The target was a DUF6416 domain-containing protein from Actinoallomurus.

Target sequence: MILTDDDPMWSRESGGHEGPDWGPDDRELAATQDQLPMGTYLIHKVLVDHPGQMLSVPELIELTGKRFKNAQAVAGTLQGYSAWCKQHDRILPFSWWAGRNGQPTQYAMKPRVAALFRDARNDG

Starting nanobody, numbered sequentially along the chain: QVQLVESGGGLVQPGRSLRLSCAASGYTLSNYDLAWYRQAPGKQRELVASIDTDGSTKYADSVKGRFTISRDNGKNTVYLQMNSLKPEDTAVYYCNVIPPGYWGQGTQVTVSS

The predicted pose of the binder on its target:
Amino acid sequence: MILTDDDPMWSRESGGHEGPDWGPDDRELAATQDQLPMGTYLIHKVLVDHPGQMLSVPELIELTGKRFKNAQAVAGTLQGYSAWCKQHDRILPFSWWAGRNGQPTQYAMKPRVAALFRDARNDG
Amino acid sequence: QVQLVESGGGLVQPGRSLRLSCAASGYTLSNYDLAWYRQAPGKQRELVASIDTDGSTKYADSVKGRFTISRDNGKNTVYLQMNSLKPEDTAVYYCNVIPPGYWGQGTQVTVSS
């Protein structure tokens, strides 16, 4: 499922995002995405390159070329965002939906945020 | 390899208290923002409480003043103290890192008169 920036699903995310959001004036901050740990950057790149697309953990593993062994490796790798976001006083640049009745978590980056990071890439 | 195991759930009467625990192996929890979530039958899993690496906490409005999240980095454990329990708190409770990845089985809390 691919979400536009104004899709109602964004208001139904599972939450945990409080603080300054990534905005159109954050290009210099977004350019620091190359400071993310290598594994975190691989997942970040997938989210940026699939704007608005809701991706599960198995899909993230597949789209990173199966570089992660399992869901716990993905979860641990996603922690690489936390220090970087805190250093720059920004919330996580993506949302998640915890699912229902034990269904897998899905993650997505709003198209406007993905465009910010894509436009801020130094070398792609 | 890496797991979070929830415990401490049970059946209790309204107004009573429970303390949930989440023990980690393979994580050093002091490096992670942590949360408790809950899922009632037929509903989405929702955030209940979170605690960041600096100790700052956030709570869902429905639990503010009644629930307290805490962490003990020496025991590699996160807790949810649940006071003044209501039937509406009935759910399976899960802990996870933020952002979450893999979900465990959780621990059932049932509040019934």

Nothing here was measured experimentally; all structures and effects on binding are computational predictions.

Design 1 combined D54E in CDR2 with V97T in CDR3 and was computed to be about neutral. The starting nanobody had no reliable placement on the target. In the variant, the longer acidic side chain of E54 formed a salt bridge with target K86, while T97 grazed target Q72 and A75. These contacts brought no clear gain, so the starting sequence remained the reference.

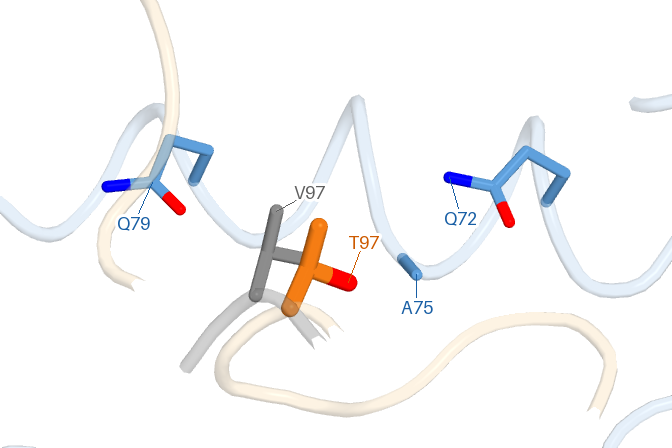
V97T near target Q72, A75 and Q79, with the old side chain gray, the new one orange and target residues blue. The close-ups each come from a single predicted structure, whose polar contacts are dashed; the description keeps to bonds found in a majority of the models.

Design 2, with D33S in CDR1 and T53D in CDR2, made essentially no computed difference. It removed a negative charge from one loop and added one to the other. The binding position stayed uncertain, and neither mutation was kept.

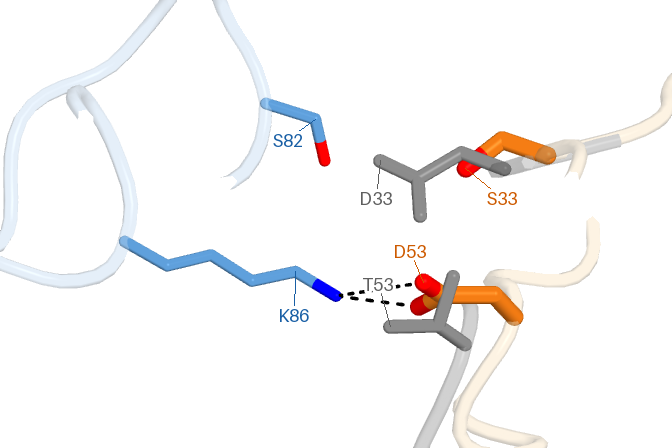
D33S and T53D with target S82 and K86.

In design 3, the CDR3 mutations V97Y and P100W were computed to be unfavorable. Both added aromatic bulk, and the second removed a proline's restraint on the backbone. Neither this design nor the reference docked convincingly, so contacts could not explain the decline. Both mutations were dropped.

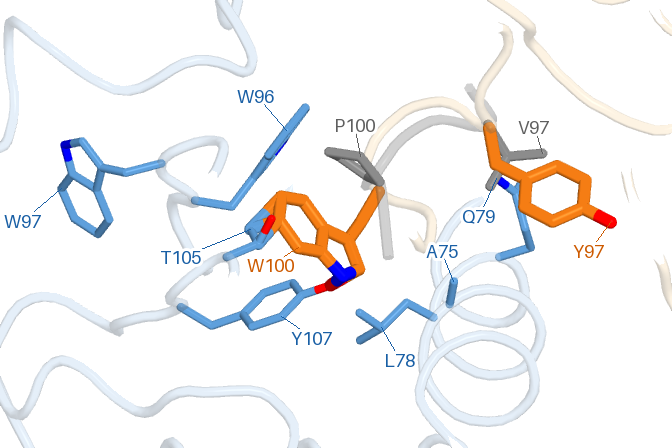
P100W and V97Y with target A75, L78, Q79, W96, W97, T105 and Y107.

Design 4 carried T53V in CDR2 with G101S and Y102R in CDR3, a combination computed to be unfavorable. The CDR3 changes added a small polar side chain and exchanged an aromatic ring for a positive charge. No dependable interface emerged to explain the result, and the reference was unchanged.

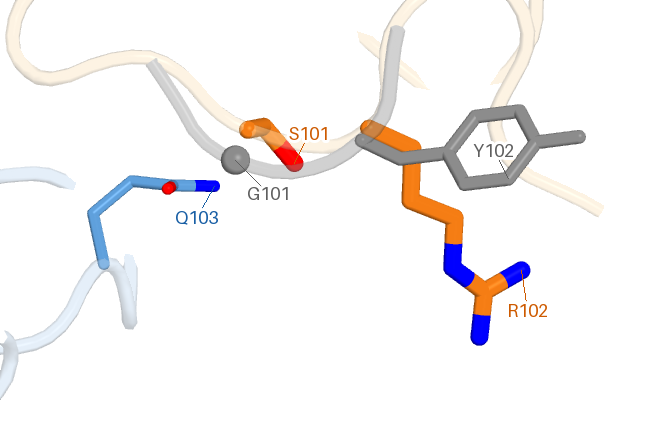
Y102R and G101S near target Q103, with the old binder laid onto the new pose.

Design 5 paired D54Y in CDR2 with G101L in CDR3 and was computed to be strongly favorable. A defined complex appeared. Where glycine had offered no side chain, L101 lay against A71, V74, A75 and L78 on a target helix, and its backbone hydrogen-bonded to target T105. Y54 made no consistent contact. Covering that nonpolar patch plausibly anchored the loop, although the two mutations were not tested separately. This design became the reference.

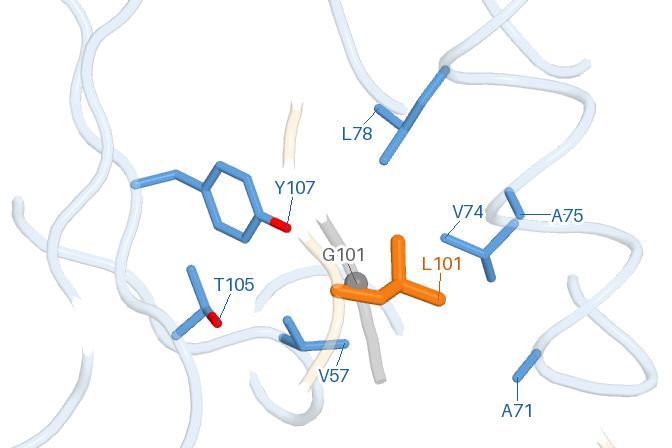
G101L among target V57, A71, V74, A75, L78, T105 and Y107.

Design 6 made the single CDR1 mutation Y32W, which was computed to be favorable. Tyrosine had rested against target Q79, whereas tryptophan also reached A75 and L78. The larger ring probably helped by covering more of the same helix that binder L101 contacted. W32 was carried into the new reference.

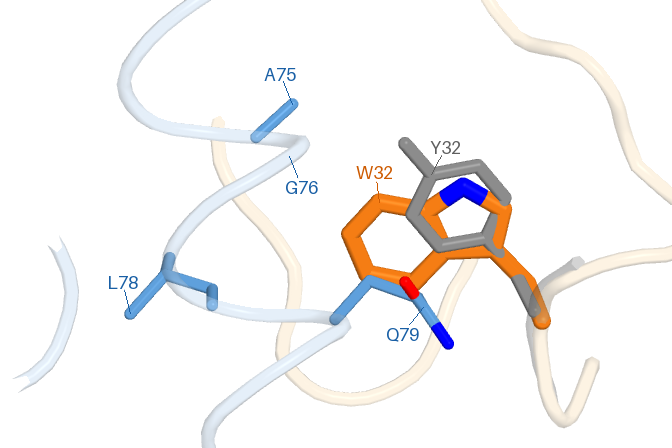
Y32W beside target A75, G76, L78 and Q79.

For design 7, W32F in CDR1 with I98S and Y102E in CDR3 was computed to be strongly unfavorable. In the reference, W32 had covered the target helix, I98 had contacted target G16 and W96, and Y102 had lain against target V57, A71 and P104. The variant had no trustworthy placement. A smaller ring and two polar replacements may have removed too much nonpolar surface, but no single mutation could be blamed. None was retained.

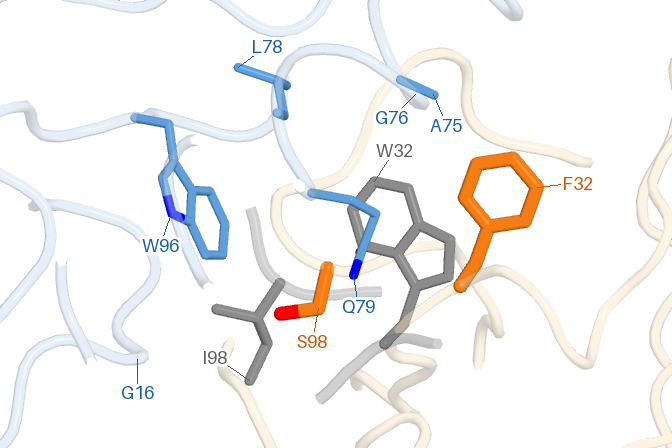
W32F and I98S with target G16, A75, G76, L78, Q79 and W96.

Design 8 brought together W32I in CDR1, K58R in CDR2 and I98L in CDR3, and the computed effect was favorable. I32 kept only the contact with target A75, and L98 lightly brushed target G16, Q79 and W96. Where lysine had hardly reached target E18, R58 lay against it and formed a salt bridge, an interaction well suited to arginine's broad charged group.

CDR1 also rearranged its contacts. Binder Y27 met target Q72, and the backbones of binder T28 and D33 hydrogen-bonded to target Q72 and Q79, respectively. Binder V2 left Q72, and binder N31 lost its backbone bond to Q79. The gain could have come from the salt bridge, this rearrangement or both. All three mutations entered the reference.

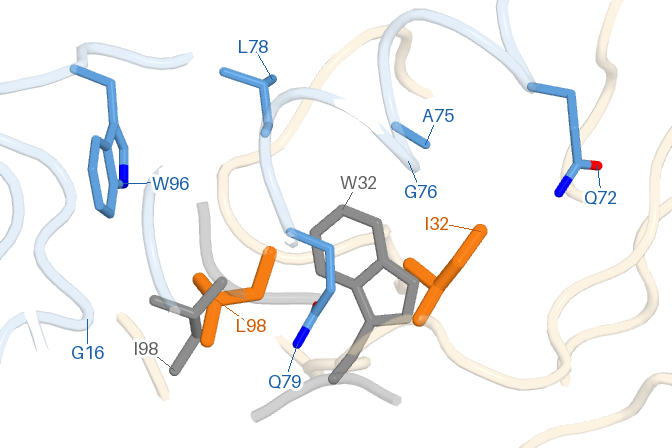
W32I and I98L with target G16, Q72, A75, G76, L78, Q79 and W96.

Design 9 reversed the CDR2 change with R58K and added L98M and L101I in CDR3; together they were computed to be highly unfavorable. The complex became uncertain. The mutations replaced the arginine paired with target E18 and reshaped the leucine that had contacted target V57, V74 and A75. Either change might have mattered, as might the more flexible methionine. Design 8 remained the reference.

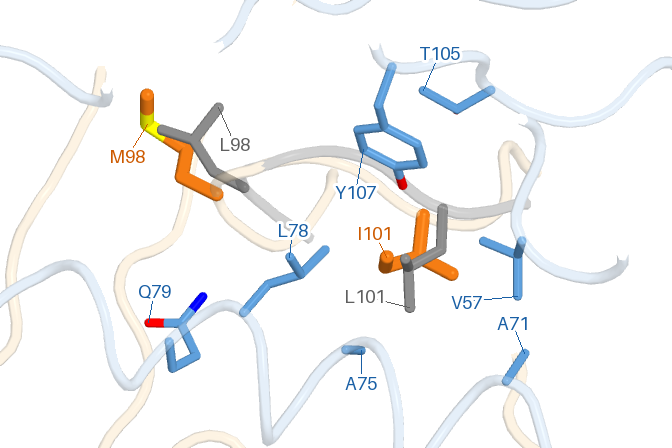
L101I and L98M with target V57, A71, A75, L78, Q79, T105 and Y107.

In design 10, N31Y in CDR1 and Y102T in CDR3 were computed to be very unfavorable, and the nanobody no longer had a settled position. N31 had only skimmed target Q79, but Y102 had spread across target V57, P58, A71 and P104. Threonine was probably too small to cover that surface, though the added bulk at 31 could also have interfered. The pair was discarded.

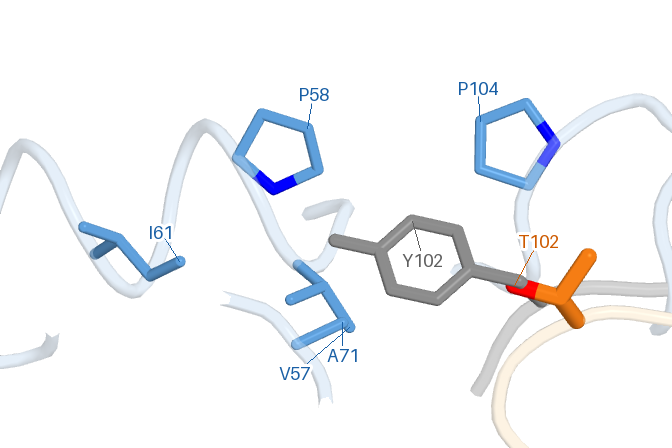
Y102T near target V57, P58, I61, A71 and P104.

Design 11 tested I32L in CDR1 with P100S in CDR3, with a strongly unfavorable computed result. I32 had contacted target A75. P100 had nestled against target W96 and T105, with backbone hydrogen bonds to target T105 and Y107. The variant could not be placed reliably. Serine may have loosened the backbone that presented those bonds, although its effect was not separated from that of I32L. The reference stood.

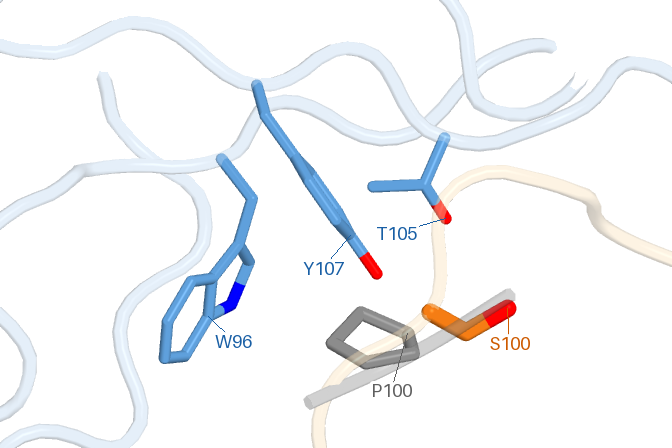
P100S with target W96, T105 and Y107, the variant laid onto the earlier design's pose.

Design 12 changed only CDR3, through L101A, and was computed to be strongly unfavorable. Alanine still touched target V74 and A75 but lost V57 and the backbone hydrogen bonds to target T105. The nanobody shifted: binder Y27 moved from target Q72 to Q79, and new framework contacts, including binder Y37 with target A98, did not compensate. Leucine's bulk therefore seemed to both fill the nonpolar patch and hold the backbone in register. L101 was retained.

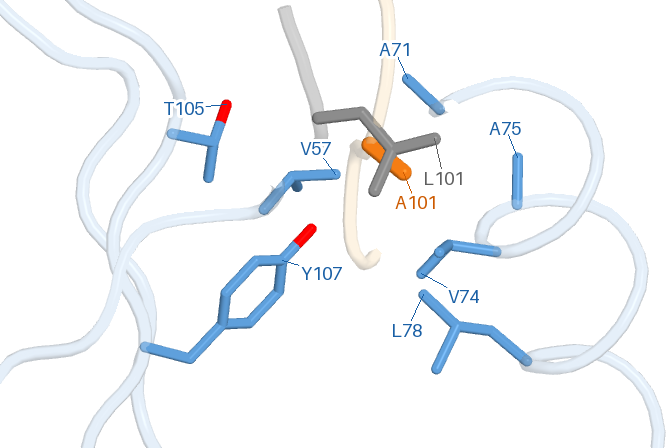
L101A among target V57, A71, V74, A75, L78, T105 and Y107.

The CDR1 mutations Y27N and N31Q in design 13 were computed to be highly unfavorable. Y27 had leaned on target Q72, while N31 had made only slight contact with target Q79. No reliable complex remained. Losing the aromatic ring was a plausible cause, but the longer amide at 31 was not ruled out. Neither mutation went forward.

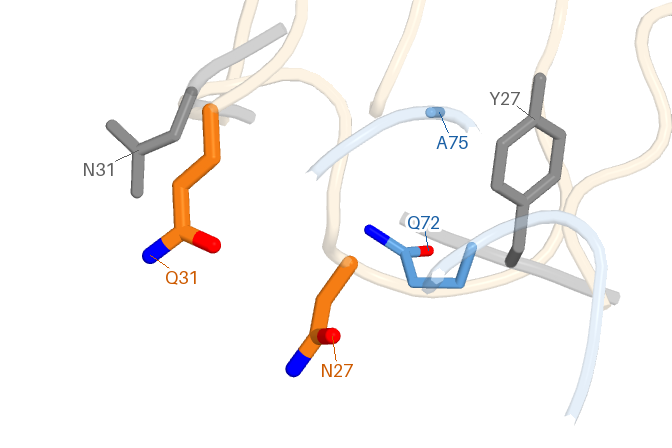
Y27N and N31Q with target Q72 and A75, the variant laid onto the earlier design's pose.

Design 14 carried Y27F alone in CDR1, and this too was computed to be very unfavorable. Removing just the hydroxyl left the binding position unresolved, so an aromatic ring was not sufficient. The reference showed Y27 against target Q72 without a hydrogen bond, and its contacts did not explain this sensitivity. Tyrosine stayed.

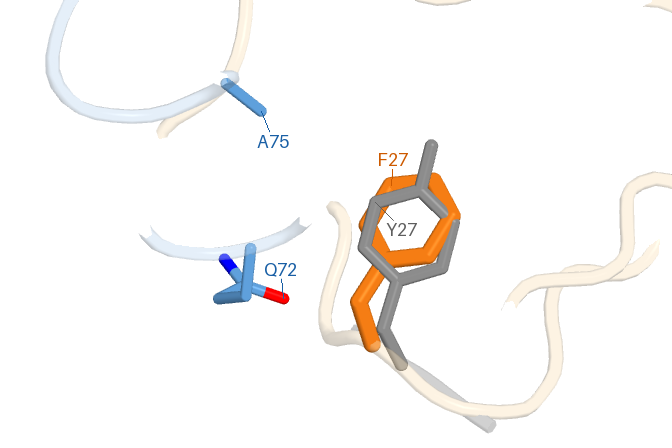
Y27F beside target Q72 and A75.

With T28I in CDR1 and P99A in CDR3, design 15 was computed to be strongly unfavorable. T28 had bonded to target Q72 through its backbone, which isoleucine could in principle also do. P99 had sat among target L78, L92, F94 and W96, a hydrophobic cluster that alanine would fill less well. That may explain why the variant lacked a convincing placement, although T28I could have contributed. Both were set aside.

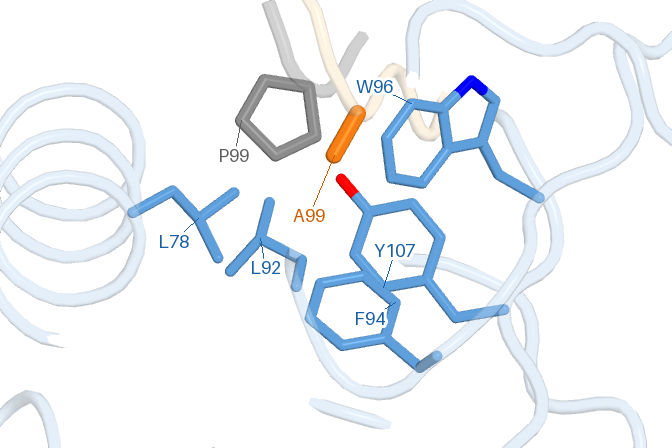
P99A with target L78, L92, F94, W96 and Y107, the variant laid onto the earlier design's pose.

Design 16 combined R58K in CDR2 with L101M and Y102W in CDR3, at a large computed cost. K58 lost the salt bridge to target E18. M101 still covered the nonpolar patch but lost the backbone-to-backbone bond with target T105. W102 lay along target A71, Q72 and A75, giving up tyrosine's contacts with V57, P58 and P104. Binder T28 also lost its bond to Q72. With several interactions disturbed, the cause was unclear, and the reference was kept.

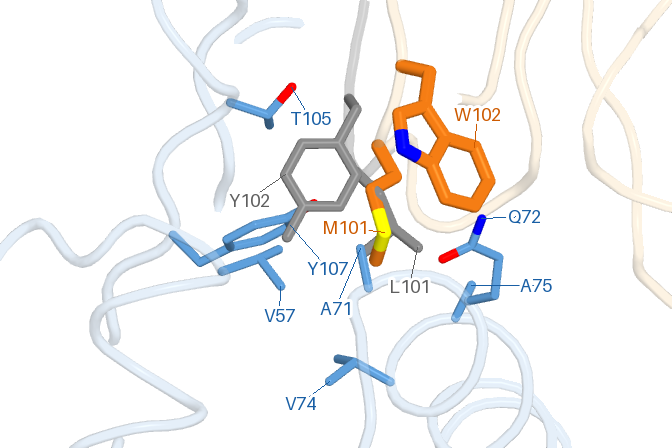
L101M and Y102W with target V57, A71, Q72, V74, A75, T105 and Y107.

Design 17 introduced Y27L in CDR1, D52G in CDR2 and Y102N in CDR3, which together were computed to be very unfavorable. L27 still met target Q72, and G52 gave up only a marginal contact with target K86. N102, however, held none of tyrosine's contacts. Nearby, binder L101 lost target V57 and binder P100 lost its bond to target T105. This suggested that the ring at 102 helped seat its neighbors, though it was not the only change. The mutations were not adopted.

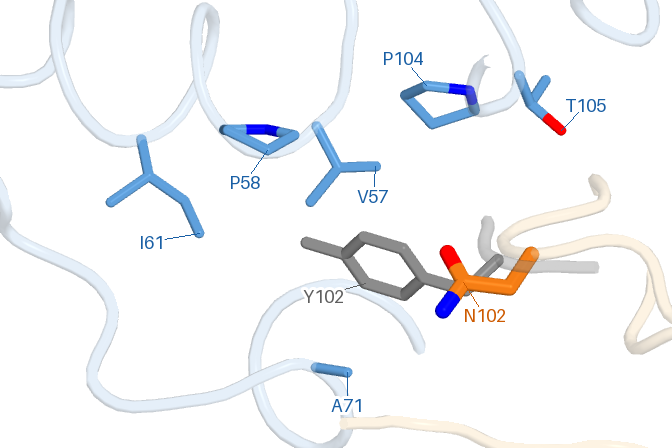
Y102N near target V57, P58, I61, A71, P104 and T105.

In design 18, R58K in CDR2 with L101I in CDR3 was computed to be strongly unfavorable. I101 preserved leucine's contacts and backbone hydrogen bonds, whereas K58 no longer engaged target E18. Binder I32 moved from target A75 to Q79, and framework Y37 lost its contacts with target S14 and W96. The missing salt bridge was a likely contributor, but isoleucine's different branching could also have altered the fit. The reference did not change.

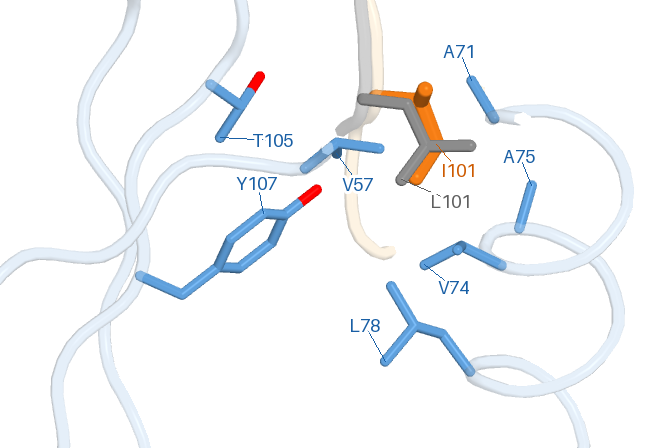
L101I among target V57, A71, V74, A75, L78, T105 and Y107.

Design 19 isolated Y102W in CDR3, and the mutation was computed to be strongly unfavorable. Tyrosine had fitted against target V57, P58, A71 and P104; with tryptophan, the complex was no longer well defined. Together with the designs carrying smaller or charged replacements, this suggested a site suited to tyrosine's particular size and shape. Y102 was kept.

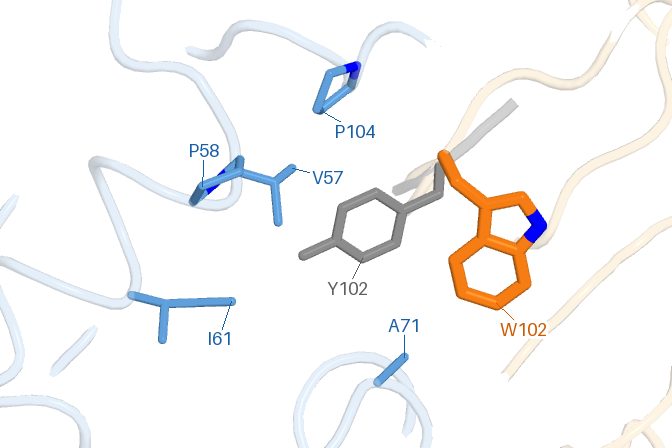
Y102W with target V57, P58, I61, A71 and P104, the variant laid onto the earlier design's pose.

The best overall was design 8, carrying Y32I, D54Y, K58R, I98L and G101L relative to the start. It was computed to be far more favorable than the starting nanobody and had a confidently predicted interface.

Final sequence: QVQLVESGGGLVQPGRSLRLSCAASGYTLSNIDLAWYRQAPGKQRELVASIDTYGSTRYADSVKGRFTISRDNGKNTVYLQMNSLKPEDTAVYYCNVLPPLYWGQGTQVTVSS

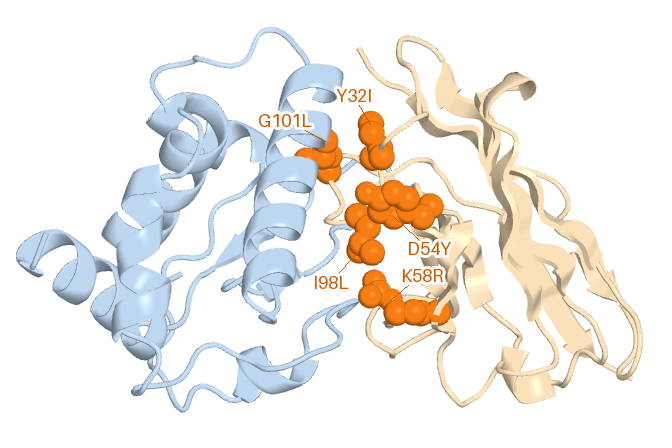
The whole final complex, with the target pale blue, the binder pale orange and side chains that differ from the start as orange spheres.

For this target, the predictions favored a closely fitted, largely nonpolar CDR3. Binder P99 occupied the cluster of target L78, L92, F94 and W96, and P100 presented its backbone to target T105 and Y107. Position 101 favored leucine against target V57, V74 and A75, with backbone bonding to T105. Position 102 favored tyrosine across target V57, P58, A71 and P104.

Around that core, the models favored binder Y27 and the T28 backbone at target Q72, a hydrophobic residue at 32 against target A75, and D33 hydrogen-bonded to target Q79. Arginine at 58 supplied the salt bridge to target E18. The framework also took part, although it was never mutated: Y37, Q44, R45 and L47 met the target stretch from R12 to G16, and W103 hydrogen-bonded to target T105.

The predictions argued most directly against alanine at 101, tryptophan at 102 and phenylalanine at 27, each tested alone. Less certainly, because other mutations accompanied them, they disfavored replacing either CDR3 proline, placing small polar or charged residues at 102, and returning to lysine at 58.